The target is a CdiI immunity protein domain-containing protein from Pseudomonas.

Target sequence: MMLKDPFLNVPFDPSLKWFIGVFDVYDREQDLGEELEKYNPNEHADREELIKNYALSLDYLSYRHKYALVEALKCCLSDKDYDFQSLFEIGEGEAASWPRSEWYNLEKPRDFLADVYQFARIIWMEDLQKASLEDPSTW

Starting nanobody, numbered sequentially along the chain: QVQLVESGGALVQPGGSLRLSCAASGFIFRLYGMRWYRQAPGKEREWVAGMSPFGGETSYEDSVKGRFTISRDDARNTVYLQMNSLKPEDTAVYYCNVLRGKEYWGQGTQVTVSS

All structures and effects on binding described here are computed predictions, not laboratory measurements.

## Step 1: G50H, S52T and L99I

With G50H, S52T and L99I applied, binding to the target is predicted to be reduced. In the starting binder, G50 and S52 of CDR2 only graze target F7 and L8, while L99 of CDR3 rests against target P6 and Y60. The variant has no reliable modelled pose, and no single edit can be blamed. The starting design remains the parent sequence, on which the next edit is made.

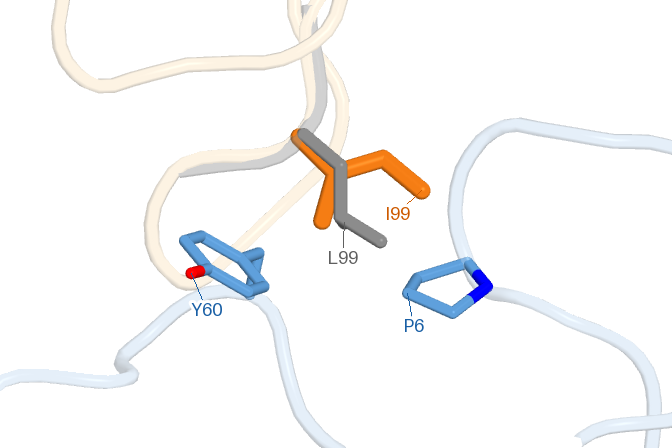
L99I overlaid on the parent pose near target P6 and Y60, with the old side chain gray, the new one orange and target residues blue. Throughout, dashed lines are the polar contacts of just the one model drawn; a bond that most other predictions lack is treated as absent in the text.

## Step 2: P53W

The predicted effect of P53W is that binding gets stronger. In CDR2, P53 touches target F7, and its backbone hydrogen-bonds to target R28. Tryptophan keeps the F7 contact, reaches target W18, G21 and Y60, and hydrogen-bonds to Y60. Covering this aromatic patch seems to outweigh losing the R28 bond and the contact between binder F54 and target G21. P53W joins the parent sequence.

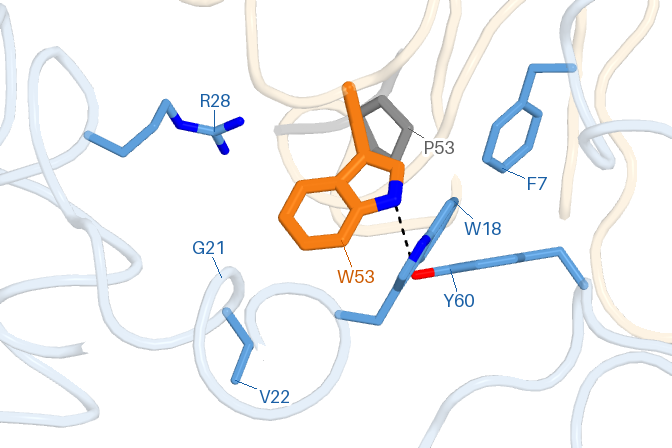
P53W among target F7, W18, G21, V22, R28 and Y60.

## Step 3: S59I and G101N

If S59I and G101N are introduced, the computed verdict for binding is severe impairment. Binder S59 in CDR2 lies against target L8 and hydrogen-bonds to the backbone of target N9. Binder G101 in CDR3 pairs backbone to backbone with target D59. Isoleucine lacks serine's hydroxyl and asparagine is less flexible than glycine, so either edit could explain why the variant finds no dependable pose. Neither is kept.

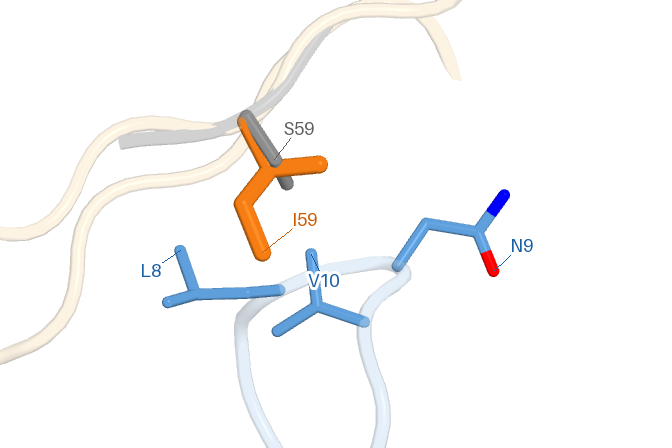
S59I overlaid on the parent pose beside target L8, N9 and V10.

## Step 4: F29H and E57V

F29H and E57V, applied together, are expected to yield a much looser binder. F29 in CDR1 makes only marginal contact with target R28, as does E57 in CDR2 with target L8. The variant cannot be placed with confidence, and such light contacts do not explain why. The parent sequence stands.

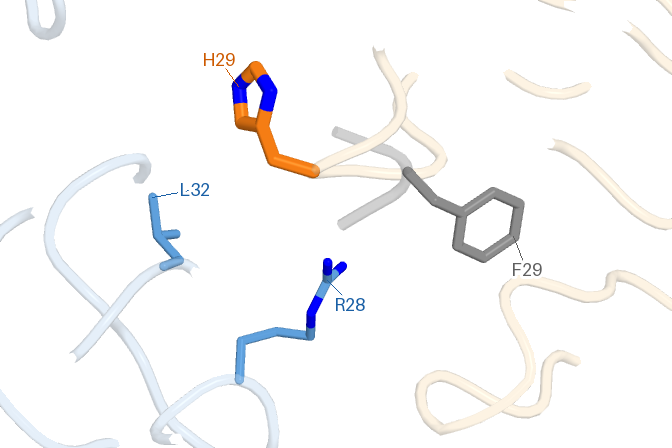
F29H overlaid on the parent pose near target R28 and L32.

## Step 5: L99V

In the modelled complex, L99V is a roughly affinity-neutral change. Leucine and valine both meet target Y60 from this CDR3 position, so the shorter hydrophobic side chain appears sufficient. Elsewhere, binder R30 gains a contact with target L32, without a clear overall benefit. The parent sequence keeps L99.

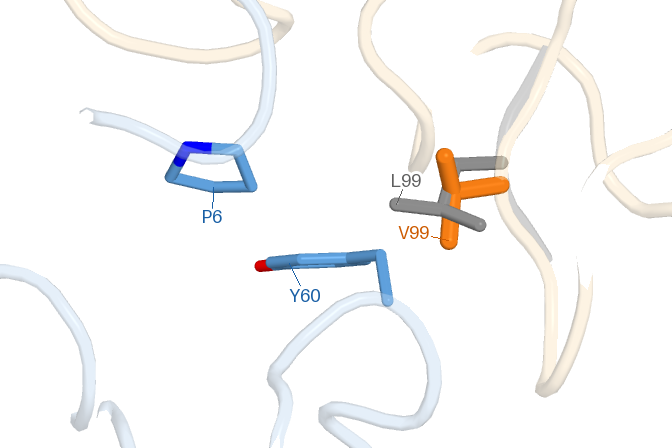
L99V beside target P6 and Y60.

## Step 6: G33S

With G33S applied, predicted binding is sharply reduced. G33 in CDR1 just brushes target F7, and the serine variant has no trustworthy pose. The contact alone does not account for this. Even a small side chain may be too much here, or the loop may need a backbone shape that favors glycine. G33 stays.

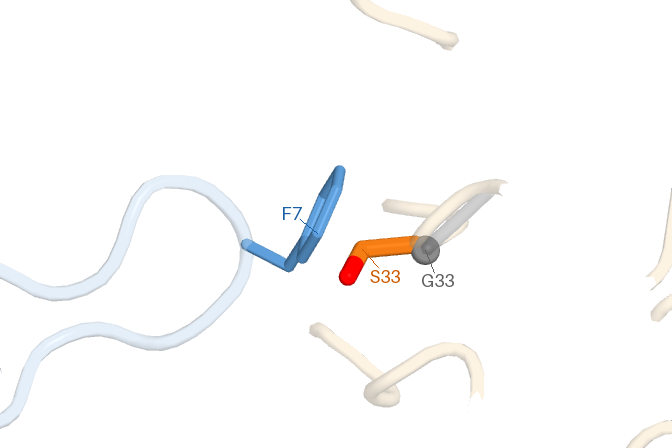
G33S overlaid on the parent pose next to target F7.

## Step 7: G50N

The expected effect of G50N is that binding gets much weaker. Binder G50 sits at the edge of contact with target F7 and L8, and asparagine leaves the pose unresolved. Glycine plausibly leaves room for these hydrophobic target residues, which a side chain would crowd. The histidine in step 1 fits that reading, though it comes with other edits. G50N is dropped.

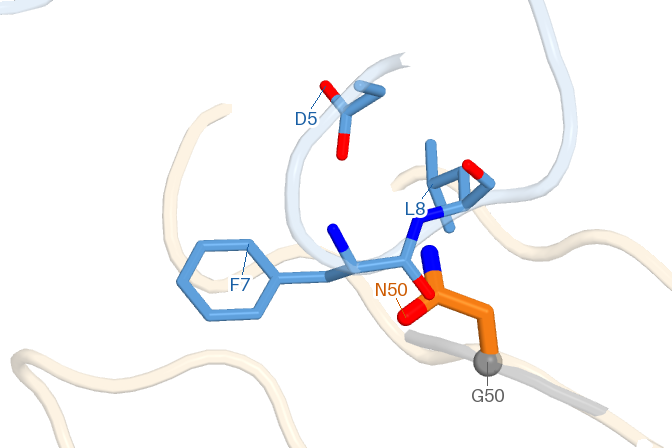
G50N overlaid on the parent pose near target D5, F7 and L8.

## Step 8: Y32F, G50D and L99Q

If Y32F, G50D and L99Q are introduced, the prediction for binding is major impairment. Y32 in CDR1 lies against target D59 and Y60 and hydrogen-bonds to D59. The edits remove its hydroxyl, put a charge near target F7 and L8, and replace the leucine against target Y60 with a polar residue. Each could be costly, but their effects cannot be separated, and no convincing pose emerges. All are discarded.

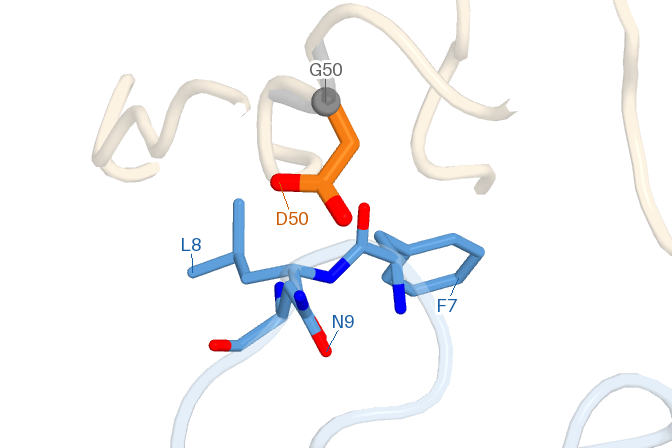
G50D overlaid on the parent pose near target F7, L8 and N9.

## Step 9: E57F

E57F, applied to this binder, yields a far looser binder in the prediction. Binder E57 scarcely reaches target L8. Phenylalanine could in principle pack against a leucine, but the variant has no reliable placement. The contacts leave this unexplained, although both this edit and the valine in step 4 are consistent with a position that prefers a polar residue. E57 is retained.

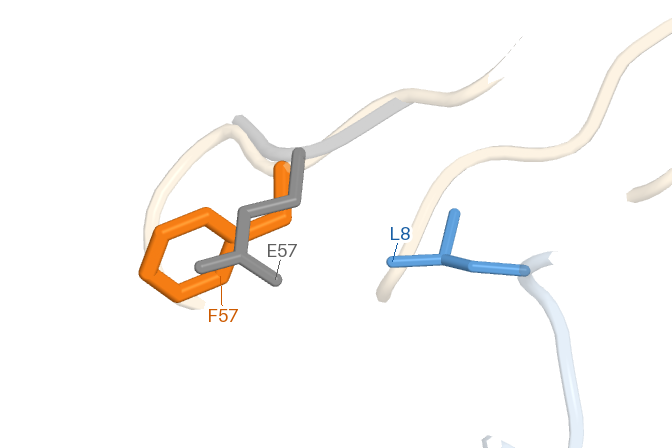
E57F near target L8.

## Step 10: L31D, S52P and G101E

The combination of L31D, S52P and G101E is computed to be strongly affinity-reducing. In the parent sequence, L31 of CDR1 leans on target V22, S52 skims target F7 and L8, and G101 bonds to the backbone of target D59. With the variant's pose uncertain, possible causes include a charge facing valine, a proline constraining CDR2, and an acid near an aspartate. None is isolated, and the edits are not carried forward.

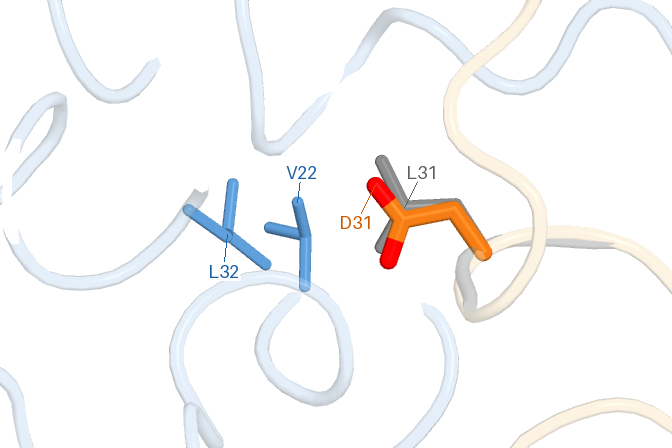
L31D overlaid on the parent pose near target V22 and L32.

## Step 11: Y32Q

With Y32Q applied, binding is expected to be reduced. Binder Y32 offers both a ring against target D59 and Y60 and a hydrogen bond to D59. Glutamine can form hydrogen bonds but has no aromatic face, which may be why the variant lacks a well-defined pose. The parent sequence keeps its tyrosine.

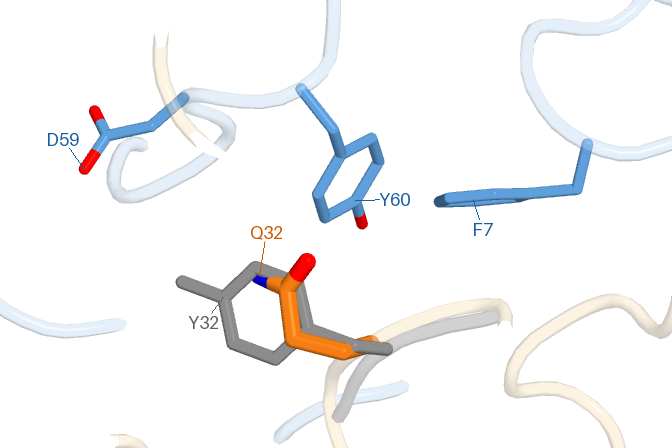
Y32Q with target F7, D59 and Y60.

## Step 12: W53I, G55R and E103D

The modelled effect of W53I, G55R and E103D is that binding gets much stronger. Binder I53 still contacts target F7, W18 and Y60, though it gives up tryptophan's contact with G21 and hydrogen bond to Y60. Where G55 in CDR2 has no lasting contact, arginine forms a salt bridge with target D24, lies against target Y26 and A95, and hydrogen-bonds to their backbones. Its long side chain ends in a positive group well suited to both carboxylates and backbone carbonyls.

Position 103 in CDR3 makes no stable contact before or after. Elsewhere, binder S52 settles against target L8, and binder E57 gains a salt bridge with target K17. The new contacts suggest a role for R55, but this step alone cannot divide the credit. All three edits enter the parent sequence.

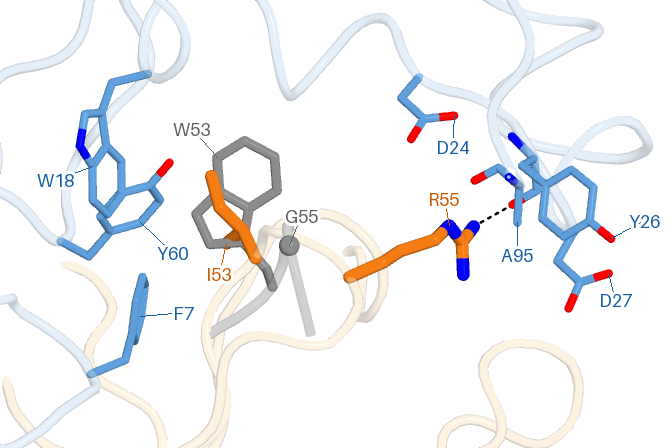
W53I and G55R with target F7, W18, D24, Y26, Y60 and A95.

## Step 13: F54L

If F54L is introduced, the predicted verdict for binding is severe impairment. In the current parent sequence, F54 of CDR2 rests against target K17 and W18, whereas the leucine variant has no secure pose. Hydrophobicity alone seems insufficient, perhaps because a broad, flat ring better fits the lysine chain and the tryptophan. F54 stays.

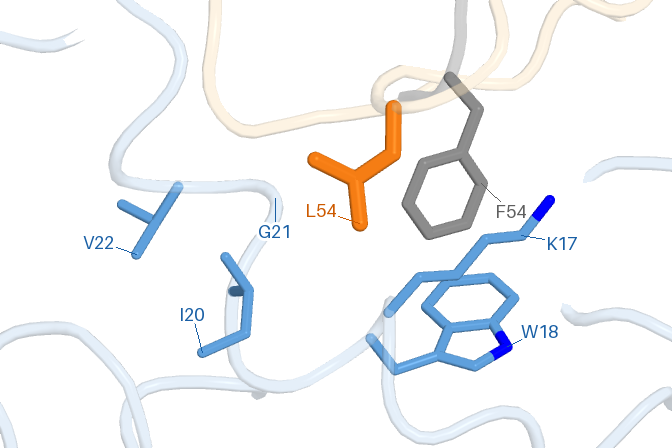
F54L overlaid on the parent pose near target K17, W18 and G21.

## Step 14: R55G

R55G, applied to this binder, is predicted to yield a much looser complex. It removes the side chain that engages target D24, Y26 and A95, and no reliable pose remains. This reversal isolates one edit from step 12 and shows that R55 matters greatly alongside I53 and D103. Earlier parent sequences do adopt a pose with G55, so the need for arginine may depend on the surrounding residues. R55 is kept.

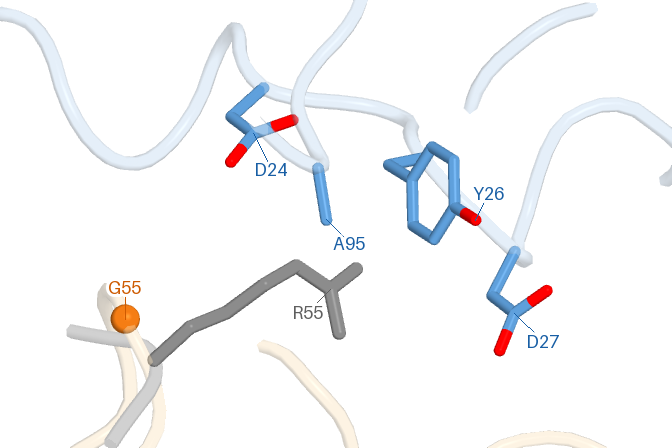
R55G overlaid on the parent pose near target D24, Y26, D27 and A95.

## Step 15: G33P, G50A and S59M

Together, G33P, G50A and S59M are modelled as a strongly affinity-reducing change. They replace both binder glycines near target F7, along with the serine that touches target L8 and bonds to the backbone of target N9. The variant cannot be positioned reliably. Steps 6 and 7 suggest that the glycines are sensitive, but any of these edits could contribute. The parent sequence is unchanged.

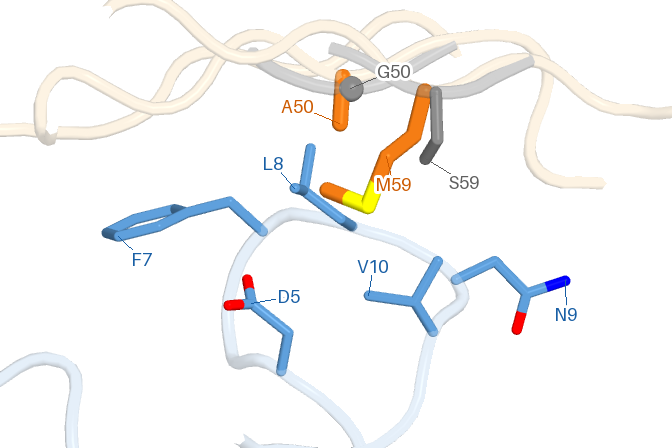
S59M and G50A overlaid on the parent pose near target F7, L8 and N9.

## Step 16: R30M and R100K

With R30M and R100K applied, predicted binding is enhanced. At this stage R30 in CDR1 touches target R28 and engages target D24 through a salt bridge and a hydrogen bond to its backbone. Methionine gives up D24 and lies against target R28 and L32. In CDR3, R100 hardly reaches target D59, whereas lysine forms a salt bridge with it.

The gain may come from that bridge, from placing a nonpolar side chain beside an arginine and a leucine, or from both. Target D24 still has binder R55 as a partner. Both edits join the parent sequence.

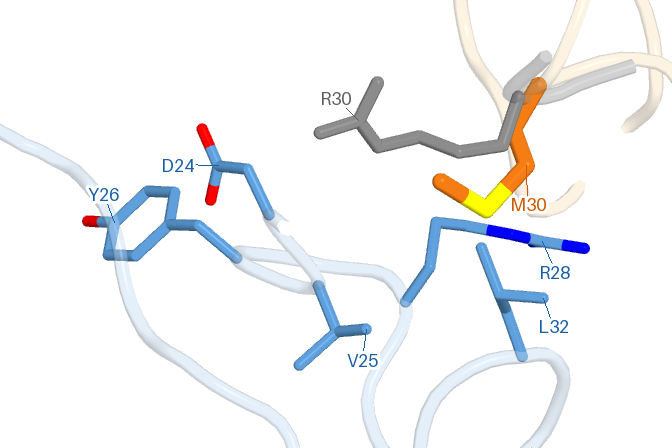
R30M with target D24, Y26, R28 and L32.

## Step 17: E57R

The computed effect of E57R is that binding gets neither clearly stronger nor weaker. Binder E57 forms a salt bridge with target K17, while arginine loses it and only brushes target L8. The bridge therefore seems to contribute little. Either charge appears acceptable here, in contrast to the phenylalanine of step 9, although that edit has a different parent sequence. E57R is not adopted.

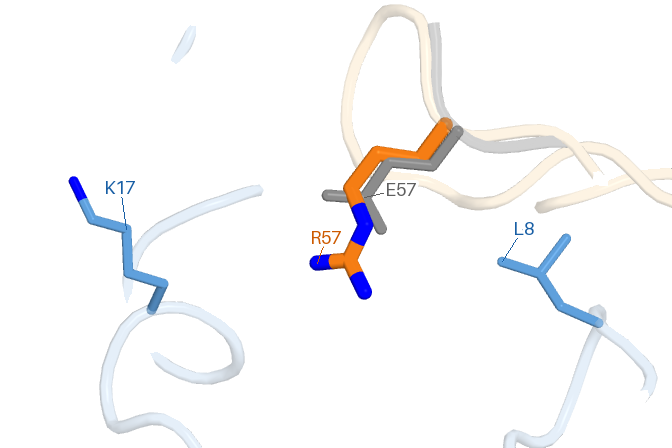
E57R near target L8 and K17.

## The final design

The best design overall is the parent sequence from step 16, which differs from the start by R30M, P53I, G55R, R100K and E103D. It is predicted to bind far better than the starting nanobody, and its interface is modelled with confidence.

Final sequence: QVQLVESGGALVQPGGSLRLSCAASGFIFMLYGMRWYRQAPGKEREWVAGMSIFRGETSYEDSVKGRFTISRDDARNTVYLQMNSLKPEDTAVYYCNVLKGKDYWGQGTQVTVSS

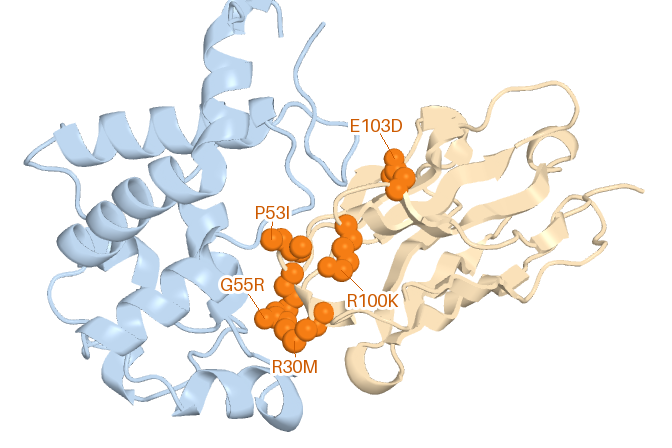
The whole final complex, with the target pale blue, the binder pale orange and side chains that differ from the start as orange spheres.

## What this target wants from a binder

The predictions favor a CDR2 that covers the target's aromatic patch. Binder position 53 suits a substantial hydrophobic side chain against target F7, W18 and Y60: tryptophan, or isoleucine in the company of R55. Position 54 prefers phenylalanine to leucine against target K17 and W18, and arginine at 55 reaches target D24 and the backbone of Y26 and A95.

Around target D59 and Y60, the favored binder has an aromatic Y32, leucine or valine at 99, a salt bridge from K100 and a backbone hydrogen bond from G101. Binder M30 and L31 present nonpolar surfaces to target L32, while binder R35, W47, S52 and S59 hold the target loop from P6 to N9. The preferences at 30, 31, 52, 59, 100 and 101 rest on combined edits, and R35 and W47 are untested.

The predictions argue against adding side chains at binder G33 or G50, putting a hydrophobic residue at 57, or removing the rings at 32 and 54 or the arginine at 55. A position that hardly contacts this target is not necessarily free to change.